The target is a glyoxalase from Actinomycetota, or possibly one domain of it: MVMPIPDGYPQLVAYLTVRDGNAAIDFYRRALGAKEIERHTLPDGRIAHAQIQLGAAVVMISDELPGLPAPATLGGTAVTLYLFVNDVDEVFAAALEAGATALRPVQDAPFGDRTGQILDPYGHRWSIATHVEDVDPAELDRRMGTA

The starting design is a 94-residue minibinder: SDYTMTTTVRRKGGKLRVSVTVRDDETGETVEVAEDEIDEDASDEEIEEFAEEIYEKVVEKLPPVLEKDPFLKRSLPFLKDILLNMLFFVLGRR

Predicted complex (target, then binder):
Amino acid sequence: MVMPIPDGYPQLVAYLTVRDGNAAIDFYRRALGAKEIERHTLPDGRIAHAQIQLGAAVVMISDELPGLPAPATLGGTAVTLYLFVNDVDEVFAAALEAGATALRPVQDAPFGDRTGQILDPYGHRWSIATHVEDVDPAELDRRMGTA
Amino acid sequence: SDYTMTTTVRRKGGKLRVSVTVRDDETGETVEVAEDEIDEDASDEEIEEFAEEIYEKVVEKLPPVLEKDPFLKRSLPFLKDILLNMLFFVLGRR
Repeated sequence: MVMPIPDGYPQLVAYLTVRDGNAAIDFYRRALGAKEIERHTLPDGRIAHAQIQLGAAVVMISDELPGLPAPATLGGTAVTLYLFVNDVDEVFAAALEAGATALRPVQDAPFGDRTGQILDPYGHRWSIATHVEDVDPAELDRRMGTA
Repeated sequence: SDYTMTTTVRRKGGKLRVSVTVRDDETGETVEVAEDEIDEDASDEEIEEFAEEIYEKVVEKLPPVLEKDPFLKRSLPFLKDILLNMLFFVLGRR
């Protein structure tokens, strides 16, 4: 019996279109600690399809193909990917060293995450966070109300 | 995932050559699990059969440990469709 929702995957998976899929996979490995699952390469070197593992999650990647523009072609993106990691300071620094741009520095947010935001070299936006405090709704209301 | 599957499509002398390899990411060992060629002028039906044959070779040669890799196991059923999309794209047919 096939499982309609495959074991080991979340029900929702991001599929990122990029320019230069080979470089993008290498960036995600160096910056975010991704493990490569598969890579399928066209004769011109473009990535037709790839998958990387980020902890328990999977992210799919391709180069631009007909009808699939990258952020560089669209002029931006409306999506922010939110990634929890064990040490946000370490991962954020590695992402900048690998070529990402800091959009917001790493800070402690009132909702209990230590978080920063990057734009990766392929135009995708990532919030990277470490959960450092469980903040109940009443405490969060106080923090937001006193600002 | 402890294993990486890589597929390449190359042009060679009027043929498309498809190679599928699997790498053990801890040891660096690689195994070619399928390789075959098809004429660039093959019919759409022949291309579909070719992709199916590649898929079957891959499934037959996977080591038992790869069958326990949930990330690769989940993605494996899509290999035929990925191959078809690549082949038809390279040939300018779809």

The site centers on a target strand running from Glu36 to Thr41. The binder lays its first strand alongside, with Met5, Thr7 and Val9 making backbone hydrogen bonds to the target's Ile37, Arg39 and Thr41. The binder's second helix covers the neighboring surface. At one end, its Phe71 rests against target Ile37 and Val58, and its Ser75 hydrogen-bonds to target Glu38. Further along, its Ile82, Met86, Phe89 and Val90 meet a largely nonpolar patch around the target's His40, Leu42 and Pro43.

All structures and binding effects here come from computation rather than measurement. Each mutant is built on, and compared with, the best sequence so far, called the working design.

The first mutant changes phenylalanine 89 to tyrosine, which, per the model, probably leaves recognition of the target intact. On the binder's second helix, phenylalanine lies against target Leu42, Arg46, Leu65 and Pro66. Tyrosine keeps the nonpolar contacts and hydrogen-bonds to Arg46. A bond that competes with water often brings little net gain, which may be the case here. Phenylalanine stays.

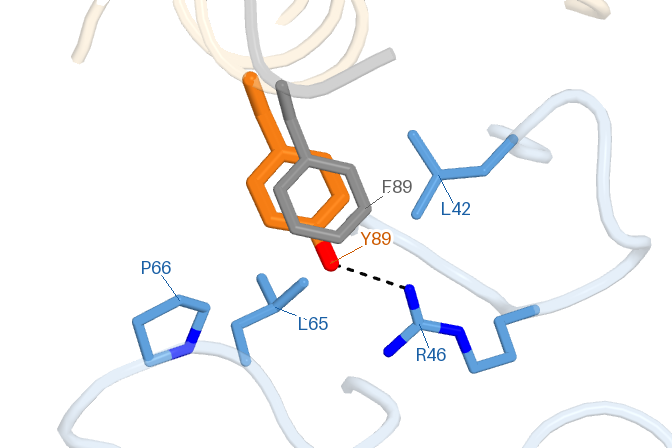
Phenylalanine 89 to tyrosine, with the old side chain in gray, the new in orange, and target Leu42, Arg46, Leu65 and Pro66 in blue. Throughout, dashed lines are the polar contacts of just the one model drawn; a bond that most other predictions lack is treated as absent in the text.

Changing methionine 5 to leucine, in the binder's first strand, sends predicted affinity up. The backbone bonds to target Ile37 and Arg39 persist, while methionine's contact with target Glu38 disappears. The contacts do not explain the gain, though the less flexible leucine may cost less to hold in place. Leu5 joins the working design.

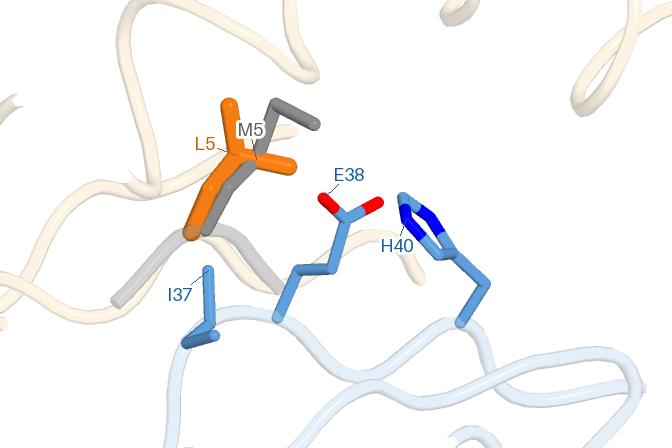
Methionine 5 to leucine, beside target Ile37, Glu38 and His40.

The next mutant combines tyrosine 3 to phenylalanine, valine 9 to phenylalanine, serine 75 to proline and phenylalanine 89 to asparagine. Relative to the working design, the predicted interaction is far weaker. Binder position 3 remains peripheral, but position 9 loses its backbone bond to target Thr41. Proline touches target Ile37 and Glu38 without serine's hydrogen bond, and may strain the helix. Asparagine only grazes target Leu42, abandoning Leu65 and Pro66. Any of these losses could matter, and the set is dropped.

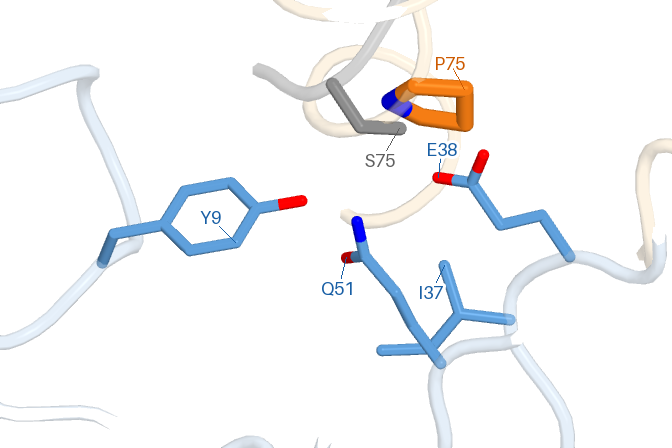
Serine 75 to proline, with target Tyr9, Ile37, Glu38 and Gln51.

Should leucine 5 to asparagine, valine 9 to alanine, phenylalanine 71 to tryptophan and serine 75 to aspartate be adopted together, the target is expected to be held far more weakly. The model cannot place this mutant reliably, so its contacts are unknown. Aspartate would bring a negative charge close to target Glu38, and asparagine is a poor strand former, but neither can be singled out. None is kept.

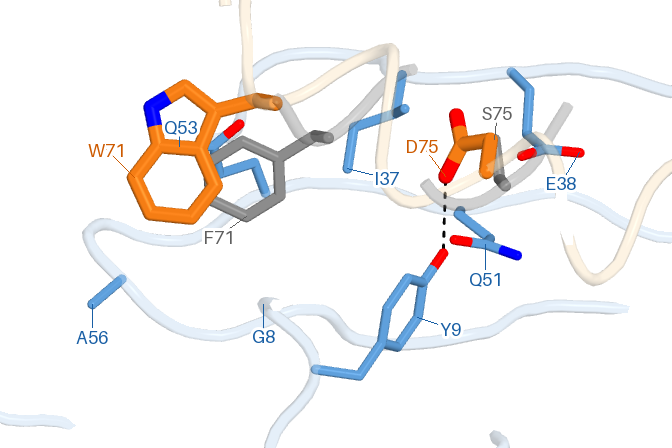
Phenylalanine 71 to tryptophan and serine 75 to aspartate, near target Tyr9, Ile37, Glu38 and Gln53.

Grafting threonine 7 to serine, arginine 74 to histidine, serine 75 to alanine and phenylalanine 89 to tyrosine onto the working design leaves its predicted grip about the same. The binder's Ser7 preserves the strand pairing and the hydrogen bond to target His40. Histidine still meets target Pro6 and Tyr9 but loses Asp7, alanine gives up the bond to target Glu38, and tyrosine adds one to target Arg46. These effects may cancel or may each be small. The working design stands.

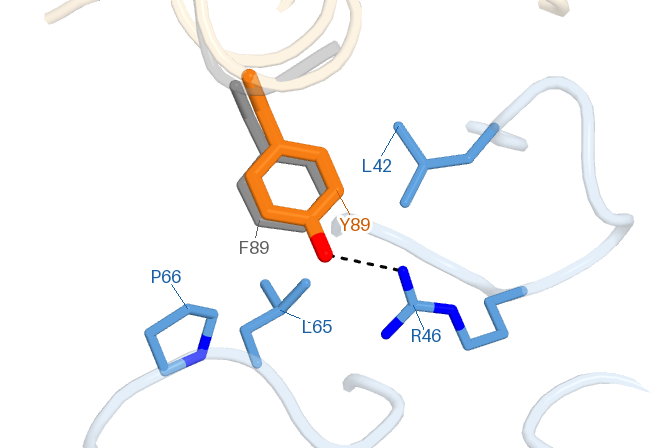
Phenylalanine 89 to tyrosine, among target Leu42, Arg46, Leu65 and Pro66.

According to the model, valine 9 to leucine probably makes little difference to recognition. Either residue pairs its backbone with target Thr41 and leans on target Pro43, so this part of the binder's strand seems to accept a slightly larger aliphatic group without profiting from it. Valine is retained.

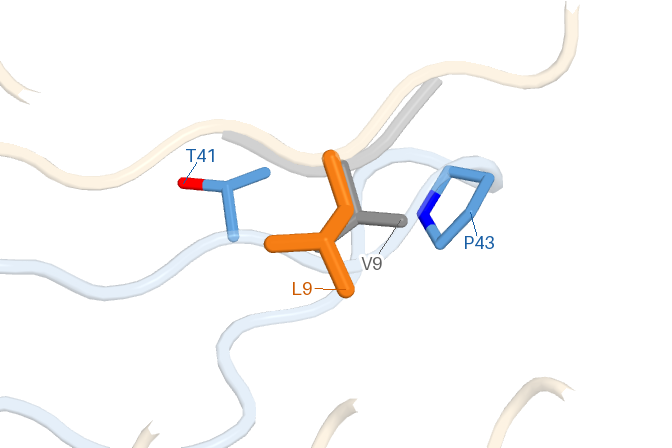
Valine 9 to leucine, next to target Thr41 and Pro43.

With valine 9 to tyrosine, predicted affinity goes sharply down. The local contacts with target Thr41 and Pro43 survive, and the changes appear at the other end of the interface. Binder Ser1 loses target Ile37 and Gln53, binder Phe71 loses target Val58, and binder Arg74 gains a bond to Gln53. Accommodating the bulky ring may shift the whole binder. Valine again stays.

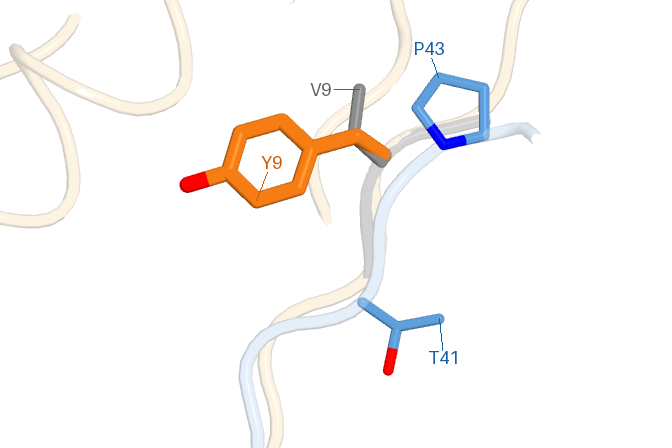
Valine 9 to tyrosine, next to target Thr41 and Pro43.

Another mutant carries threonine 7 to valine, arginine 23 to lysine, leucine 72 to asparagine and valine 90 to glycine. Compared with the working design, its computed interaction is much weaker, and no trustworthy arrangement of the complex emerges. Valine lacks the hydroxyl that binder Thr7 offers target His40, while glycine removes the side chain resting on target Pro43 and tends to destabilize helices. These are only possible causes, and all four substitutions are discarded.

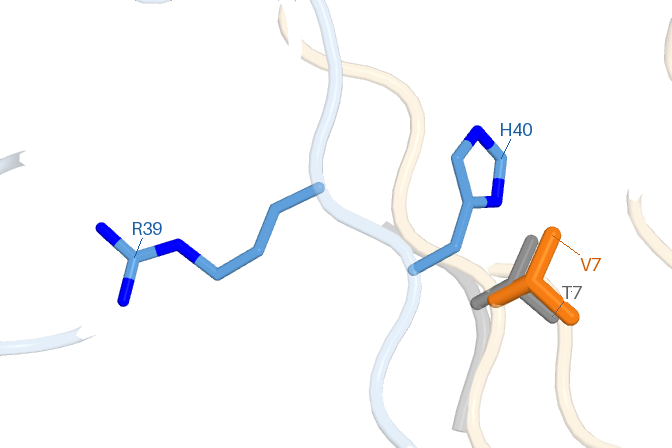
Threonine 7 to valine, overlaid on the working design's pose, with target Arg39 and His40.

If serine 75 to phenylalanine is adopted, the model expects the target to be held more weakly. Serine's small hydroxyl reaches from the binder's helix to bond with target Glu38. The ring cannot make that bond and only brushes Glu38 and nearby Gln51, apparently offering too little in exchange. Serine remains.

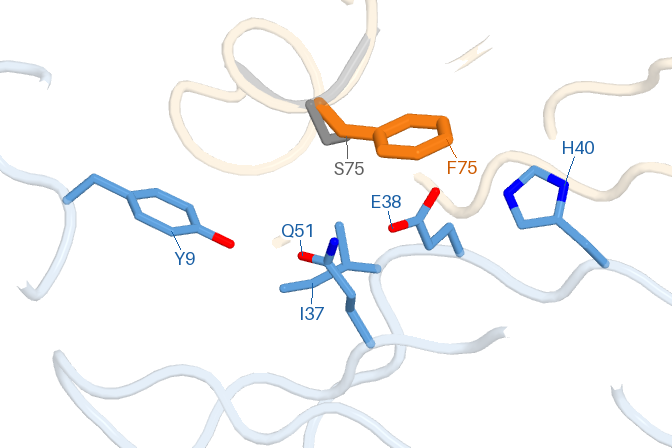
Serine 75 to phenylalanine, with target Tyr9, Ile37, Glu38, His40 and Gln51.

Introducing valine 90 to isoleucine leaves the modelled grip essentially unchanged. Near the end of the binder's second helix, valine touches target Pro43, and the longer isoleucine reaches target Leu42 as well. The extra nonpolar contact brings no evident benefit, so the substitution is not carried forward.

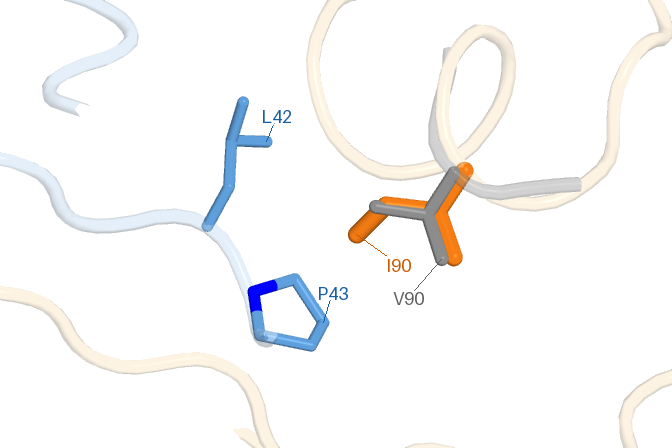
Valine 90 to isoleucine, beside target Leu42 and Pro43.

Per the model, methionine 86 to tyrosine probably impairs recognition severely. Methionine extends from the binder's helix to sit among target His40, Thr41, Leu42 and Ala48. Tyrosine keeps those neighbors and even adds a hydrogen bond to the Thr41 backbone, so the contacts alone do not account for the drop. Perhaps a rigid, polar-tipped ring fits poorly where a flexible chain can settle. Methionine is kept.

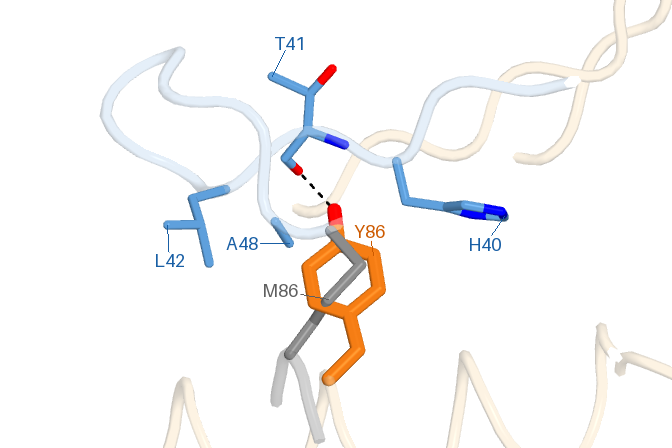
Methionine 86 to tyrosine, among target His40, Thr41, Leu42 and Ala48.

For the mutant combining valine 9 to methionine, phenylalanine 71 to threonine, arginine 74 to lysine and serine 75 to phenylalanine, predicted affinity is down. Binder position 9 loses its backbone bond to target Thr41. Threonine bonds to target Gln53 but no longer reaches Val58, and lysine meets target Gly8 in place of Pro6, Asp7 and Tyr9. The new phenylalanine nestles against target Tyr9, Ile37, Gln51 and Val58, though without the Glu38 bond. That packing seems not to repay the combined losses, and the set is left behind.

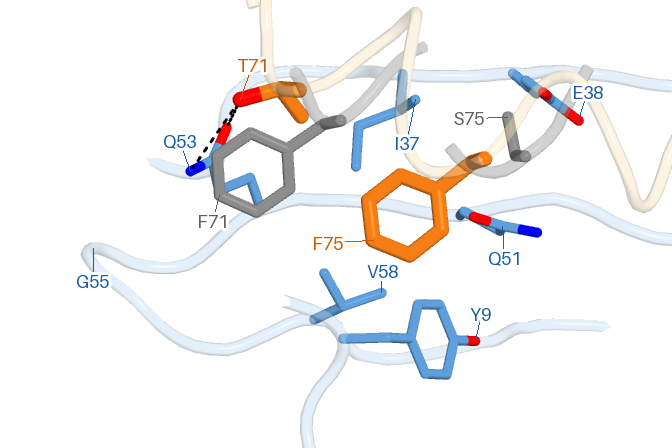
Phenylalanine 71 to threonine and serine 75 to phenylalanine, near target Tyr9, Ile37, Glu38, Gln51, Gln53 and Val58.

Relative to the working design, methionine 86 to leucine makes the predicted interaction weaker. Leucine holds on to target Leu42 but loses His40, Thr41 and Ala48, and the binder's distant Ser1 and Phe71 shed contacts too. Taken with the tyrosine result, this suggests that the spot needs both reach and flexibility, which a shorter, branched side chain lacks. Met86 stays.

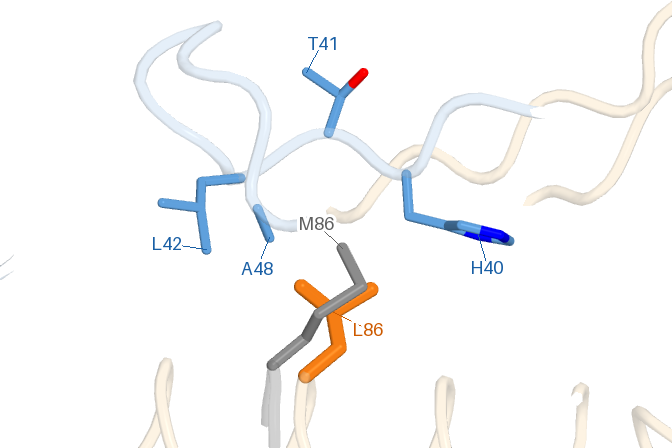
Methionine 86 to leucine, among target His40, Thr41, Leu42 and Ala48.

Should the binder take on leucine 5 to phenylalanine, leucine 72 to phenylalanine, phenylalanine 89 to isoleucine and valine 90 to methionine, its hold is predicted to be far weaker. The modelled complex is too uncertain to read contacts from. The new rings might crowd the area around target Ile37, and isoleucine might cover target Leu42, Leu65 and Pro66 less well than phenylalanine. The working design is unchanged.

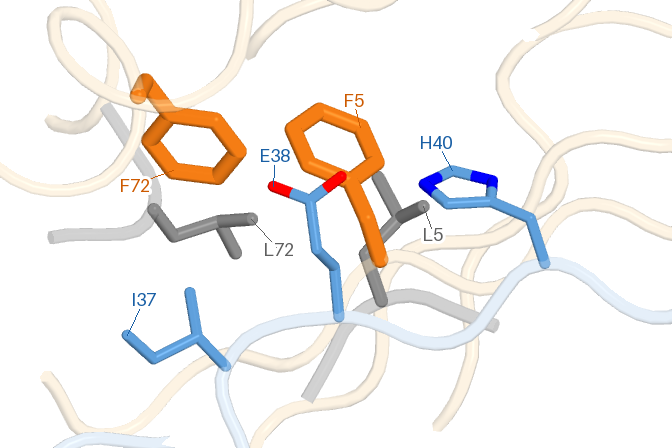
Leucine 5 to phenylalanine and leucine 72 to phenylalanine, with target Ile37, Glu38 and His40.

Grafting threonine 6 to arginine, threonine 7 to serine, leucine 84 to threonine and valine 90 to threonine onto the working design improves its predicted grip. Where binder Thr6 hardly reaches target Arg39, arginine lies along it and forms a salt bridge with target Glu36, despite the nearby positive charges of target Arg29 and Arg39. Serine gives up packing against target His40 but keeps its hydrogen bonds. Binder position 84 makes no lasting target contact either way, and Thr90 still rests on target Pro43. The salt bridge is a plausible source of the gain, but no mutant isolates it. All four substitutions enter the working design.

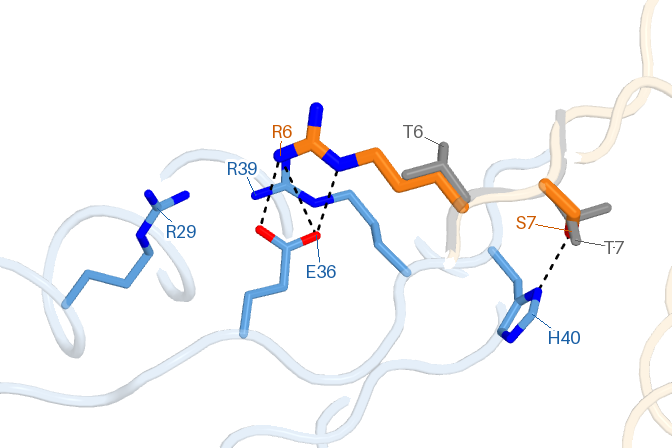
Threonine 6 to arginine and threonine 7 to serine, with target Arg29, Glu36, Arg39 and His40.

In the model, combining leucine 5 to isoleucine, arginine 6 to isoleucine, arginine 10 to proline and arginine 74 to histidine probably impairs recognition. Binder position 5 keeps its backbone bonds, but position 6 loses the salt bridge to target Glu36. Proline gives up a faint contact with target Pro43 and may distort the binder's strand. Histidine trades target Pro6 for Asp7, and binder Ser75 loses its bond to target Glu38. The blame cannot be divided among these substitutions, and none is adopted.

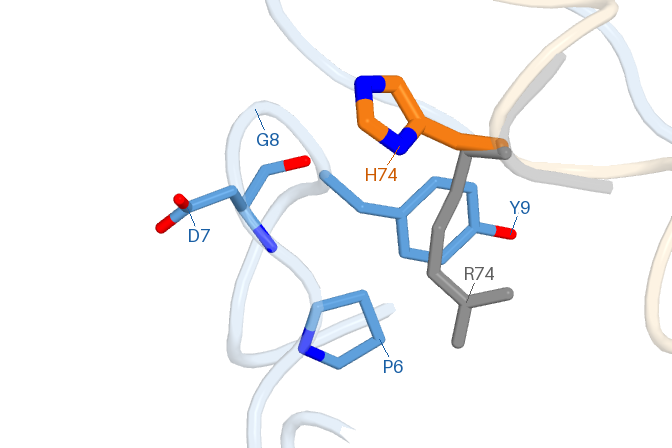
Arginine 74 to histidine, beside target Pro6, Asp7, Gly8 and Tyr9.

The best design overall carries methionine 5 to leucine, threonine 6 to arginine, threonine 7 to serine, leucine 84 to threonine and valine 90 to threonine. It is predicted to bind better than the starting design, with a confidently modelled interface: SDYTLRSTVRRKGGKLRVSVTVRDDETGETVEVAEDEIDEDASDEEIEEFAEEIYEKVVEKLPPVLEKDPFLKRSLPFLKDILTNMLFFTLGRR

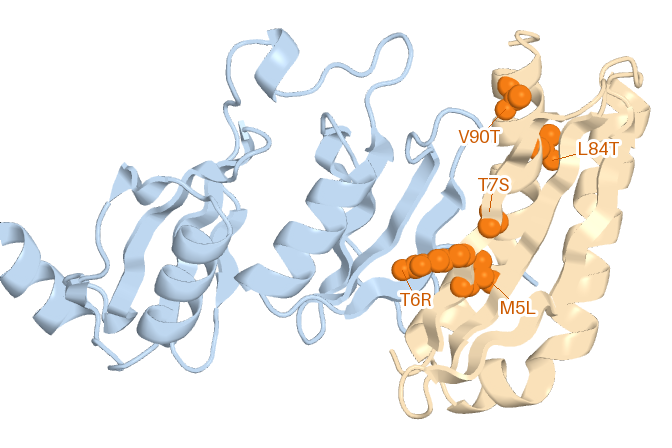
The final complex, with the target in pale blue, the binder in pale orange and the side chains that differ from the start as orange spheres.

Against this target, the predictions favor a binder strand whose positions 5, 7 and 9 pair with the backbone of target Ile37, Arg39 and Thr41. Leucine is preferred to methionine at 5, a small hydroxyl-bearing residue at 7 suits target His40, and valine or leucine serves at 9. Arginine at 6 can reach target Glu36, although its benefit is seen only alongside other substitutions.

On the binder's helix, the clearest preferences are for flexible methionine at 86 and for serine over phenylalanine at 75, facing target Glu38. The favored designs also keep Phe71 against target Ile37 and Val58, and Ile82 against target His40 and His49, though neither is tested alone. Position 89 accepts phenylalanine or tyrosine, and position 90 accommodates valine, isoleucine or, in combination, threonine. The predictions argue against tyrosine at 9, tyrosine or leucine at 86 and, more tentatively, proline or glycine within the contacting strand and helix. They also advise against adding a hydrogen bond for its own sake, since a side chain that gains one can still leave predicted binding unchanged or much weaker.